Substitutions in a minibinder against a blue copper protein-like target

The target is a blue copper protein-like protein from Solanales, or possibly one domain of it.

Target sequence: MASSSTTKFLCLFLILGLASPSLATEHVVGDLLGWNLLVDFNAWASARVFKVGDTLRFNYLPLVHNVVRLPNEASLLNCITDTKLFIDGSGSTSFALNQIGDFYFCSSLFTDCLLNLKMKVSVVA

Starting binder sequence: MSEREFRRIYREALRRYARRNPALRRMIERAAEVVRERDPEEAERRAREFGLALLGARAVAELLEED

Predicted complex (target, then binder):
């Protein structure tokens, strides 16, 4: 009985490891907490691996926050949001990570970016 | 929209959202705990422990204490 459960876990792990197709993941930014001023999103992001083909899901209060993609780290650090590449304020934003490299996100409403509602995501193959 | 009206809307929306989100309620409580900490180094250490953004946590705690 106990060895059967352990064997099933081990066999499943070995099969996935040997035949490892890249599985796309939807990452819910901030998990149950969502996209807000409370969460340290650099800490959240650093605990994860982001691969090409994955998506980010941002859940937030519309009119209070939004999602803005910025072109480079300097824009994110200085909160220069008029250079934005993407904006959505609908309350539920999906973003496809379709390239290797770094992606920069913030909320551009009021003082959100200055209060560090921002995140850097590094995407690998 | 004025800053005062925005803060009112945000406070009401945040309270409504927190009613149905126990993890968010717990994080708001942790933000308040960190904000009450008088030692800046200890506040930063606790914020890191909880995964809180310290500046945002202070802003949210202040917002929720307004009436």

Every structure and binding outcome described here is a prediction from models of the binder with its target, and none has been measured.

The L55K substitution, in the binder's fourth helix, gives a predicted gain. The original leucine rests against the target's Leu115. Lysine keeps that contact and adds a hydrogen bond to the backbone of the target's Leu114, although the binder's Leu24 slips off the target's Leu33. Lysine probably suits the spot because its hydrocarbon stem can lie along a leucine while its amino group reaches a carbonyl. This mutant becomes the parent sequence, the best design so far and the basis for further substitutions.

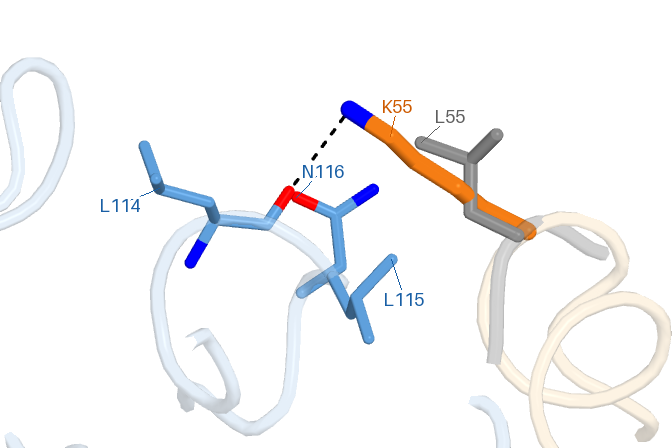
L55K beside target residues Leu114, Leu115 and Asn116, with the old side chain in gray, the new one in orange and the target in blue. Dashes in these pictures mark polar contacts in a single prediction; a bond that most other predictions lack is treated as absent in the text.

With F6M, in the first helix, predicted affinity falls. The binder's Phe6 lies against both Val64 and Phe110 of the target, whereas methionine reaches only Phe110. A flat ring seems to span these hydrophobic side chains better than a narrow, flexible chain does, and Phe6 stays.

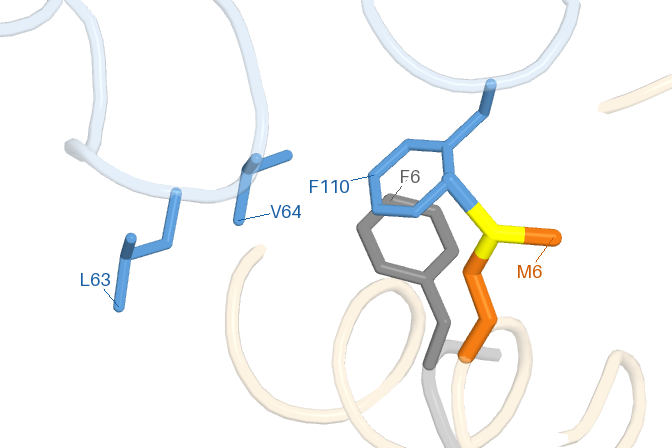
F6M with the target's Leu63, Val64 and Phe110.

One turn along the same helix, Y10T is predicted to weaken binding. Tyr10 nestles against the target's Leu37, Val64 and His65 and hydrogen bonds to the histidine. Threonine retains only Val64, presumably because it is too short to fill the space. Elsewhere, the binder's Leu24 regains the target's Leu33, but Lys55 loses its backbone hydrogen bond. The parent keeps its tyrosine.

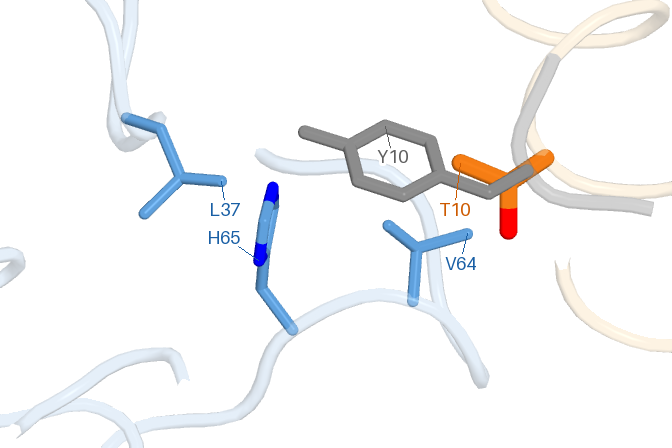
Y10T with the target's Leu37, Val64 and His65.

L52E produces a large predicted loss and is dropped. Leu52 sits in the binder loop leading into the fourth helix and leans on the target's Leu38, while its neighbors Gly51 and Ala53 pair backbone to backbone with the target's Asp40 and Leu38. The mutant cannot be placed reliably on the target, so its contacts are unknown. A likely difficulty is that glutamate replaces a hydrophobic contact with a negative charge, close to the already acidic Asp40.

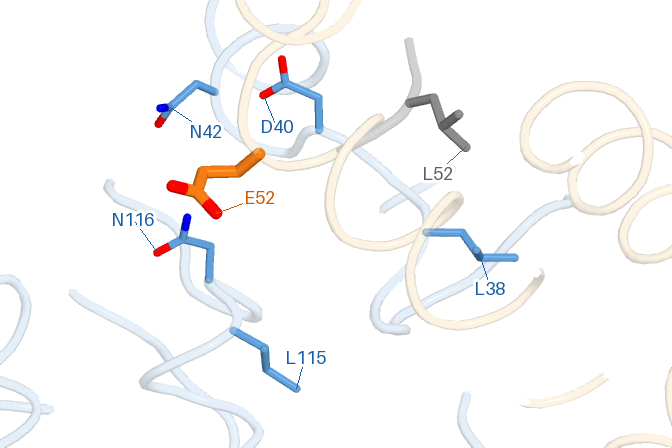
L52E overlaid on the earlier design's pose, near the target's Leu38, Asp40 and Asn42.

The mutant combining L14I, A23L, K55A and G56D ranks far lower than the parent, and its binding mode is uncertain. In the parent, Leu14 only grazes the target's Leu61, Ala23 its Leu32 and Leu33, and Gly56 its Leu37 and Leu115. Alanine at 55 cannot make the lysine's hydrogen bond, and aspartate at 56 would bring a charge between leucines. Either could be costly, but the substitutions cannot be judged separately, and none is kept.

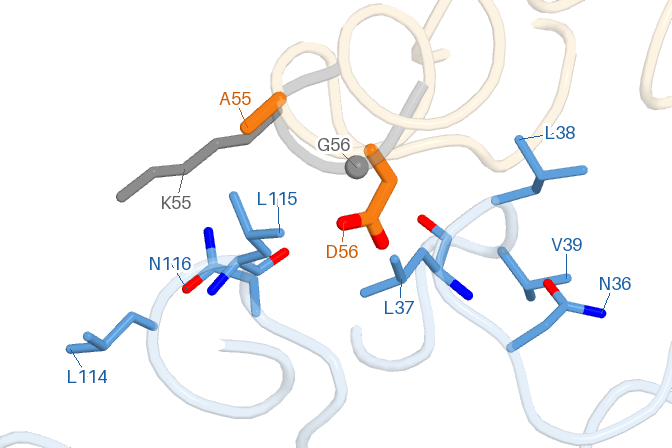
G56D and K55A superimposed on the earlier pose, with the target's Leu37, Leu114 and Leu115.

Together, Y10F, L14M, A53S and A57S lower predicted affinity. Phenylalanine at 10 holds on to the target's Val64 but loses Leu37 and His65, and it has no hydroxyl for a hydrogen bond. Ser53 preserves the backbone pairing with the target's Leu38, Met14 and Ser57 remain as peripheral as the residues they replace, and the binder's Ala23 picks up the target's Leu32. The lost contacts point to position 10, though this mutant does not isolate it. The parent is unchanged.

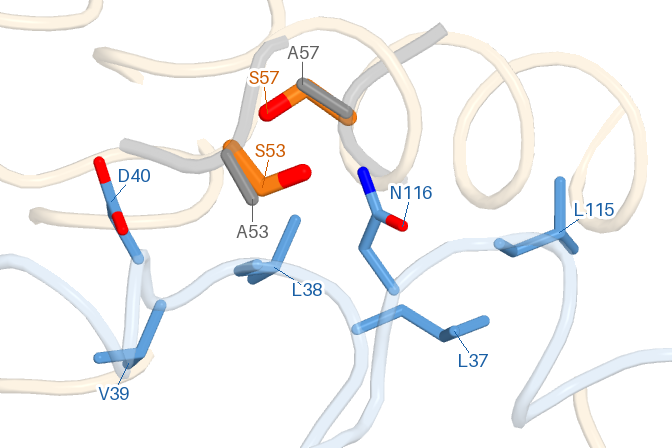
A53S and A57S along the target's Leu37, Leu38, Val39 and Asp40.

The A53W mutant is predicted to bind much more weakly. Ala53 holds the binder's loop to the target's Leu38 through a main-chain hydrogen bond, and with tryptophan no dependable complex emerges. Where the backbones approach so closely, there is probably no room for an indole ring. The tryptophan is discarded.

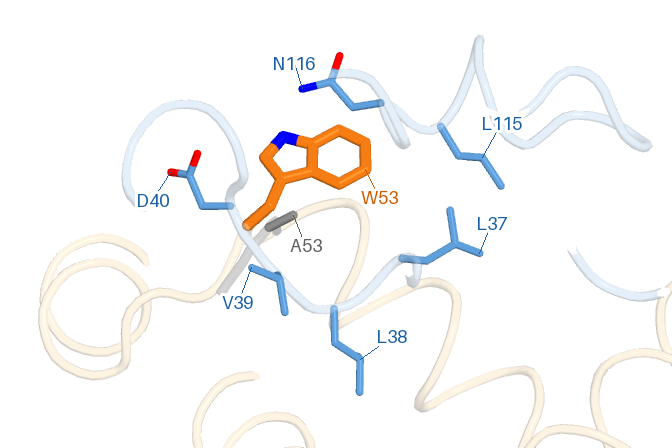
A53W with the target's Leu37, Leu38, Val39 and Leu115.

A31W, A53V, K55M and A57V in combination also bring a large predicted loss, with no well-defined pose. In the parent, Ala31 of the second helix and Ala57 of the fourth just brush the target's Leu38, and Ala57 also skims Leu37. Larger side chains there, or a branched valine at 53, could crowd this target loop, while methionine at 55 gives up the amino group that bonds to the target's Leu114. The cause remains unresolved, and the set is left behind.

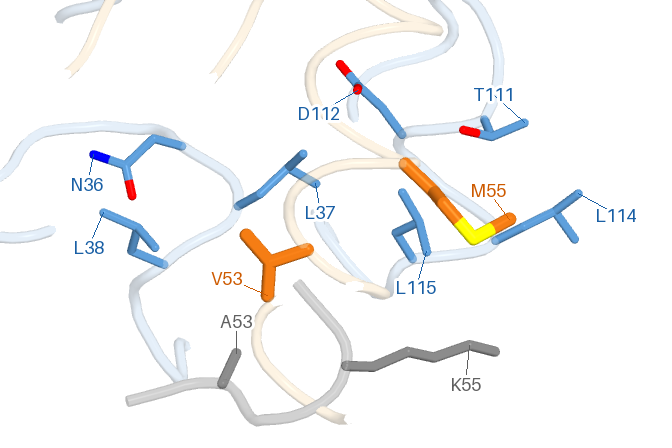
A53V and K55M laid onto the earlier pose, near the target's Leu37, Leu38, Leu114 and Leu115.

Predicted affinity falls steeply with Y10D. Of the tyrosine's contacts with the target's Leu37, Val64 and His65, only a faint brush with Val64 survives. The effect spreads, as the binder's Phe6 leaves Val64 and its Lys55 no longer rests on the target's Leu115. Aspartate is short like threonine but also charged, which may explain why it fares worse in this largely hydrophobic site. Tyr10 remains.

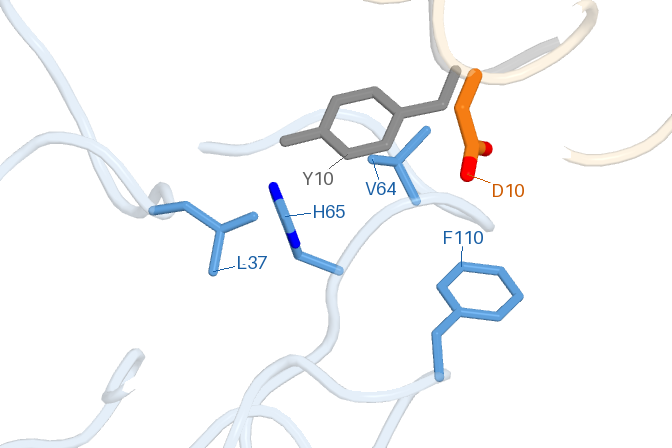
Y10D with the target's Leu37, Val64, His65 and Phe110.

The mutant carrying F6R, A13S, I28R and K55Y ranks far lower and is not retained. It changes the ring that covers the target's Val64 and Phe110 and the lysine that engages its Leu114 and Leu115. Ala13 and Ile28 have only glancing contact in the parent, with the target's Leu61 and Leu38 respectively. Arginines facing hydrophobic surfaces are plausible liabilities, but without a trustworthy pose or individual substitutions, that is conjecture.

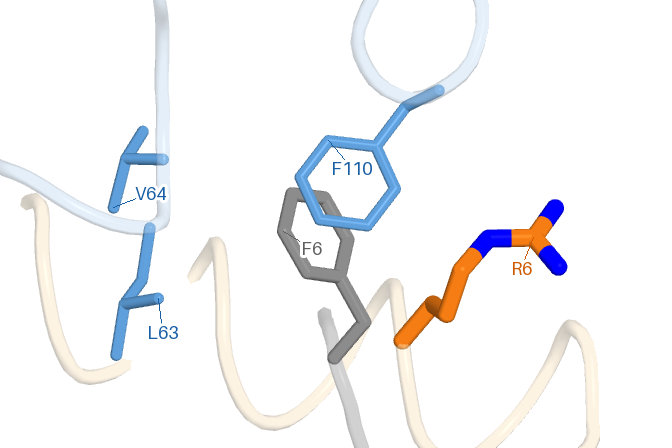
F6R with the target's Leu63, Val64 and Phe110.

A53N is predicted to strengthen binding. Asparagine keeps the main-chain pairing that alanine makes with the target's Leu38, adds hydrogen bonds to the backbones of Leu37 and Leu115, and lies against Val39. Its compact amide appears to fit where tryptophan does not, and to reach backbone groups that serine leaves unused, bridging separate stretches of the target chain. Asn53 joins Lys55 in the parent sequence.

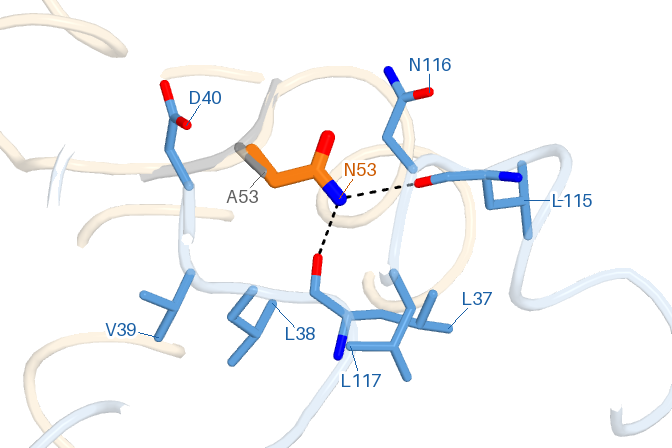
A53N among the target's Leu37, Leu38, Val39 and Leu115.

K55R leaves predicted affinity essentially unchanged. Like lysine, arginine hydrogen bonds to the backbone of the target's Leu114 and lies along Leu115. It also touches Asn116, to no evident benefit. Both residues offer a long stem ending in a positively charged donor, which seems to be what counts here. The parent keeps lysine.

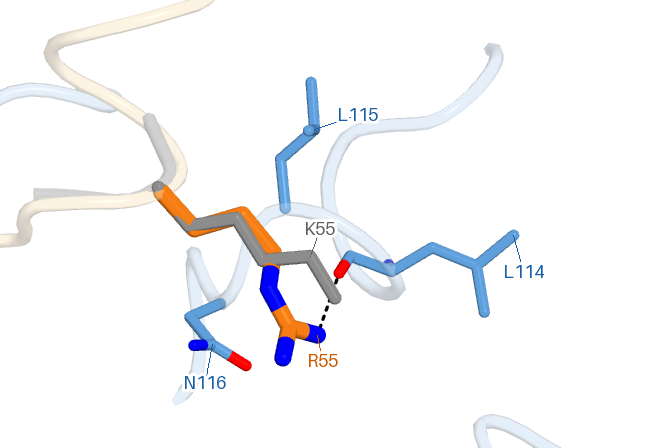
K55R with the target's Leu114, Leu115 and Asn116.

Combining Y17T, A23E, I28K and G56D is predicted to weaken binding greatly, and the models give no convincing placement. Threonine removes the ring that Tyr17 sets against the target's Leu61. The other substitutions put charges where the parent lightly meets target leucines: position 23 by Leu32 and Leu33, 28 by Leu38, and 56 by Leu37 and Leu115. G56D has now appeared in two mutants with large predicted losses, which makes it suspect, though it is never tested alone. The parent stands.

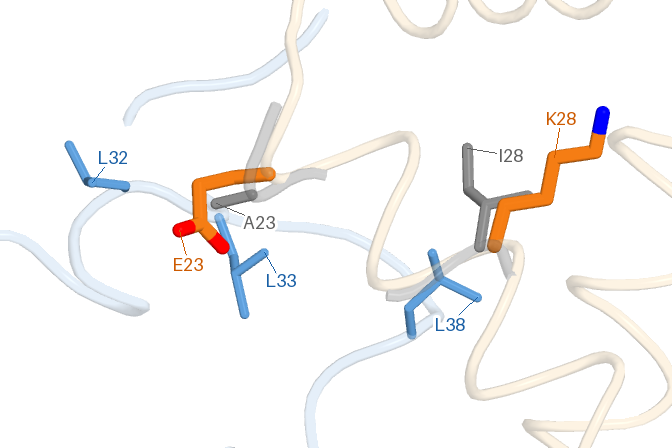
A23E and I28K overlaid on the earlier pose, beside the target's Leu32, Leu33 and Leu38.

F6H, Y17H, N21S and L24M together yield a predicted gain. His6 covers the target's Val64 and Phe110 as phenylalanine does, and adds a hydrogen bond to the Val64 backbone. Position 17 switches from the target's Leu61 to Leu33, and His17 bonds to the backbone of Leu32, a role previously filled by the binder's Asn21. Ser21 makes no lasting contact, and Met24 rests on Leu33 like the leucine before it. The binder's Met1 also gains the target's Leu63, while Tyr10 loses its hydrogen bond to His65 and Asn53 its contact with Val39. Histidine's ability to both pack and hydrogen bond may be the advantage, but the credit belongs to the set, which passes whole into the parent sequence.

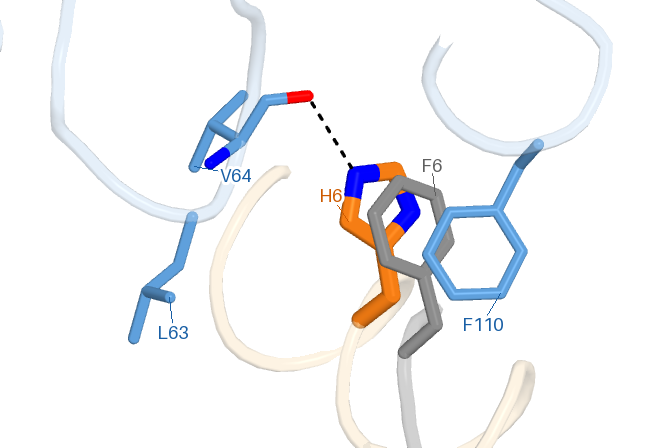
F6H with the target's Leu63, Val64 and Phe110.

With M24L, M27I, G56M and V60T, the binder is predicted to bind far more weakly, and its position on the target becomes uncertain. In the parent, Met24 touches the target's Leu33, Met27 spans Leu33 and Leu38, and Val60 sits on Leu37 and Leu38. Leucine at 24 is compatible with earlier designs, so suspicion falls more on branching at 27, added bulk at Gly56 beside the target's Leu37 and Leu115, or a hydroxyl at 60. These possibilities cannot be separated, and none of the substitutions carries forward.

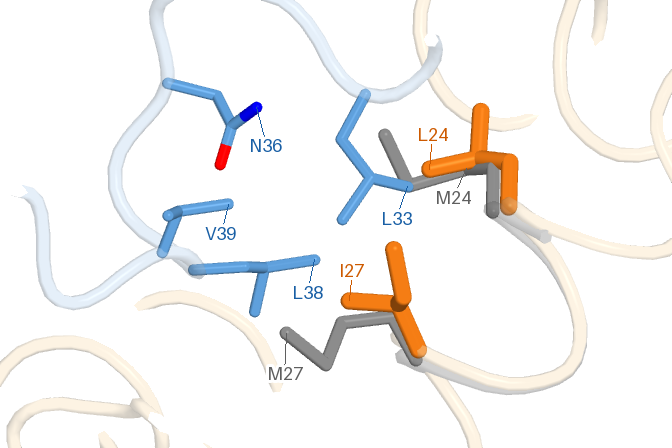
M27I and M24L superimposed on the earlier pose, near the target's Leu33 and Leu38.

The E3Q mutant, altered near the start of the first helix, ranks level with the parent. Glutamate and glutamine both lie against the target's Phe110, suggesting that charge matters little at this position. The binder's Tyr10 recovers its hydrogen bond to the target's His65 without a predicted gain, so that bond alone is unlikely to explain the preference for tyrosine. Glu3 stays.

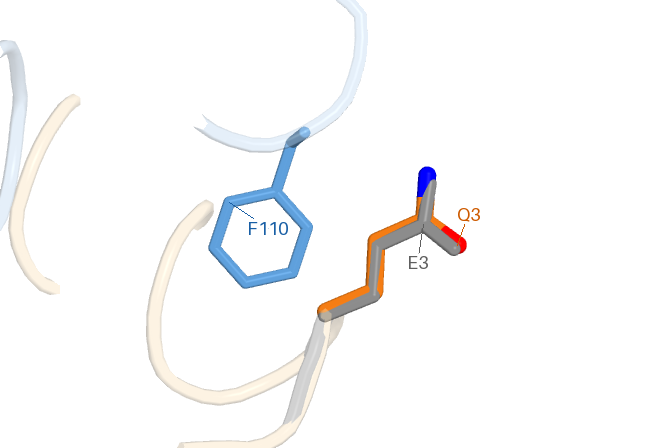
E3Q beside the target's Phe110.

The best design overall carries F6H, Y17H, N21S, L24M, A53N and K55R's predecessor L55K. It ranks far higher than the starting binder, and its interface is modeled with confidence. In that model, Tyr10 also hydrogen bonds to the backbone of the target's Leu37.

Final binder sequence: MSEREHRRIYREALRRHARRSPAMRRMIERAAEVVRERDPEEAERRAREFGLNLKGARAVAELLEED

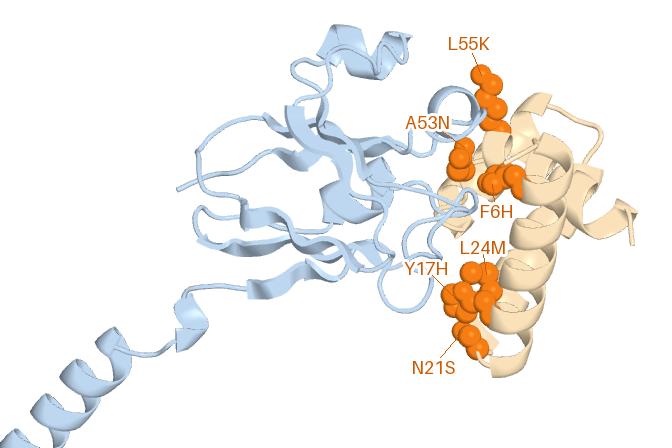
The whole final complex, with the target in pale blue, the binder in pale orange and the side chains that differ from the start as orange spheres.

For this target, the predictions favor a binder that covers its leucine-rich loops while hydrogen bonding to their exposed backbone. On the binder's first helix, that means tyrosine at 10 against the target's Leu37, Val64 and His65, and a ring at 6 across Val64 and Phe110. Histidines at 6 and 17 add backbone bonds, though they are supported only as part of a set. The binder's loop should pair with the target's Leu38 and Asp40, with leucine at 52 and the compact amide of asparagine at 53. Position 55 favors lysine or arginine, reaching along the target's Leu115 to the Leu114 backbone. Hydrophobic residues at 24, 27, 59 and 60 complete the cover, although none is tested alone.

The predictions argue against short or acidic residues at 10, methionine at 6, glutamate at 52 and tryptophan at 53. More tentatively, since the evidence comes from combined substitutions, they favor keeping Gly56 and avoiding charge or extra bulk where the binder lightly meets the target's leucines.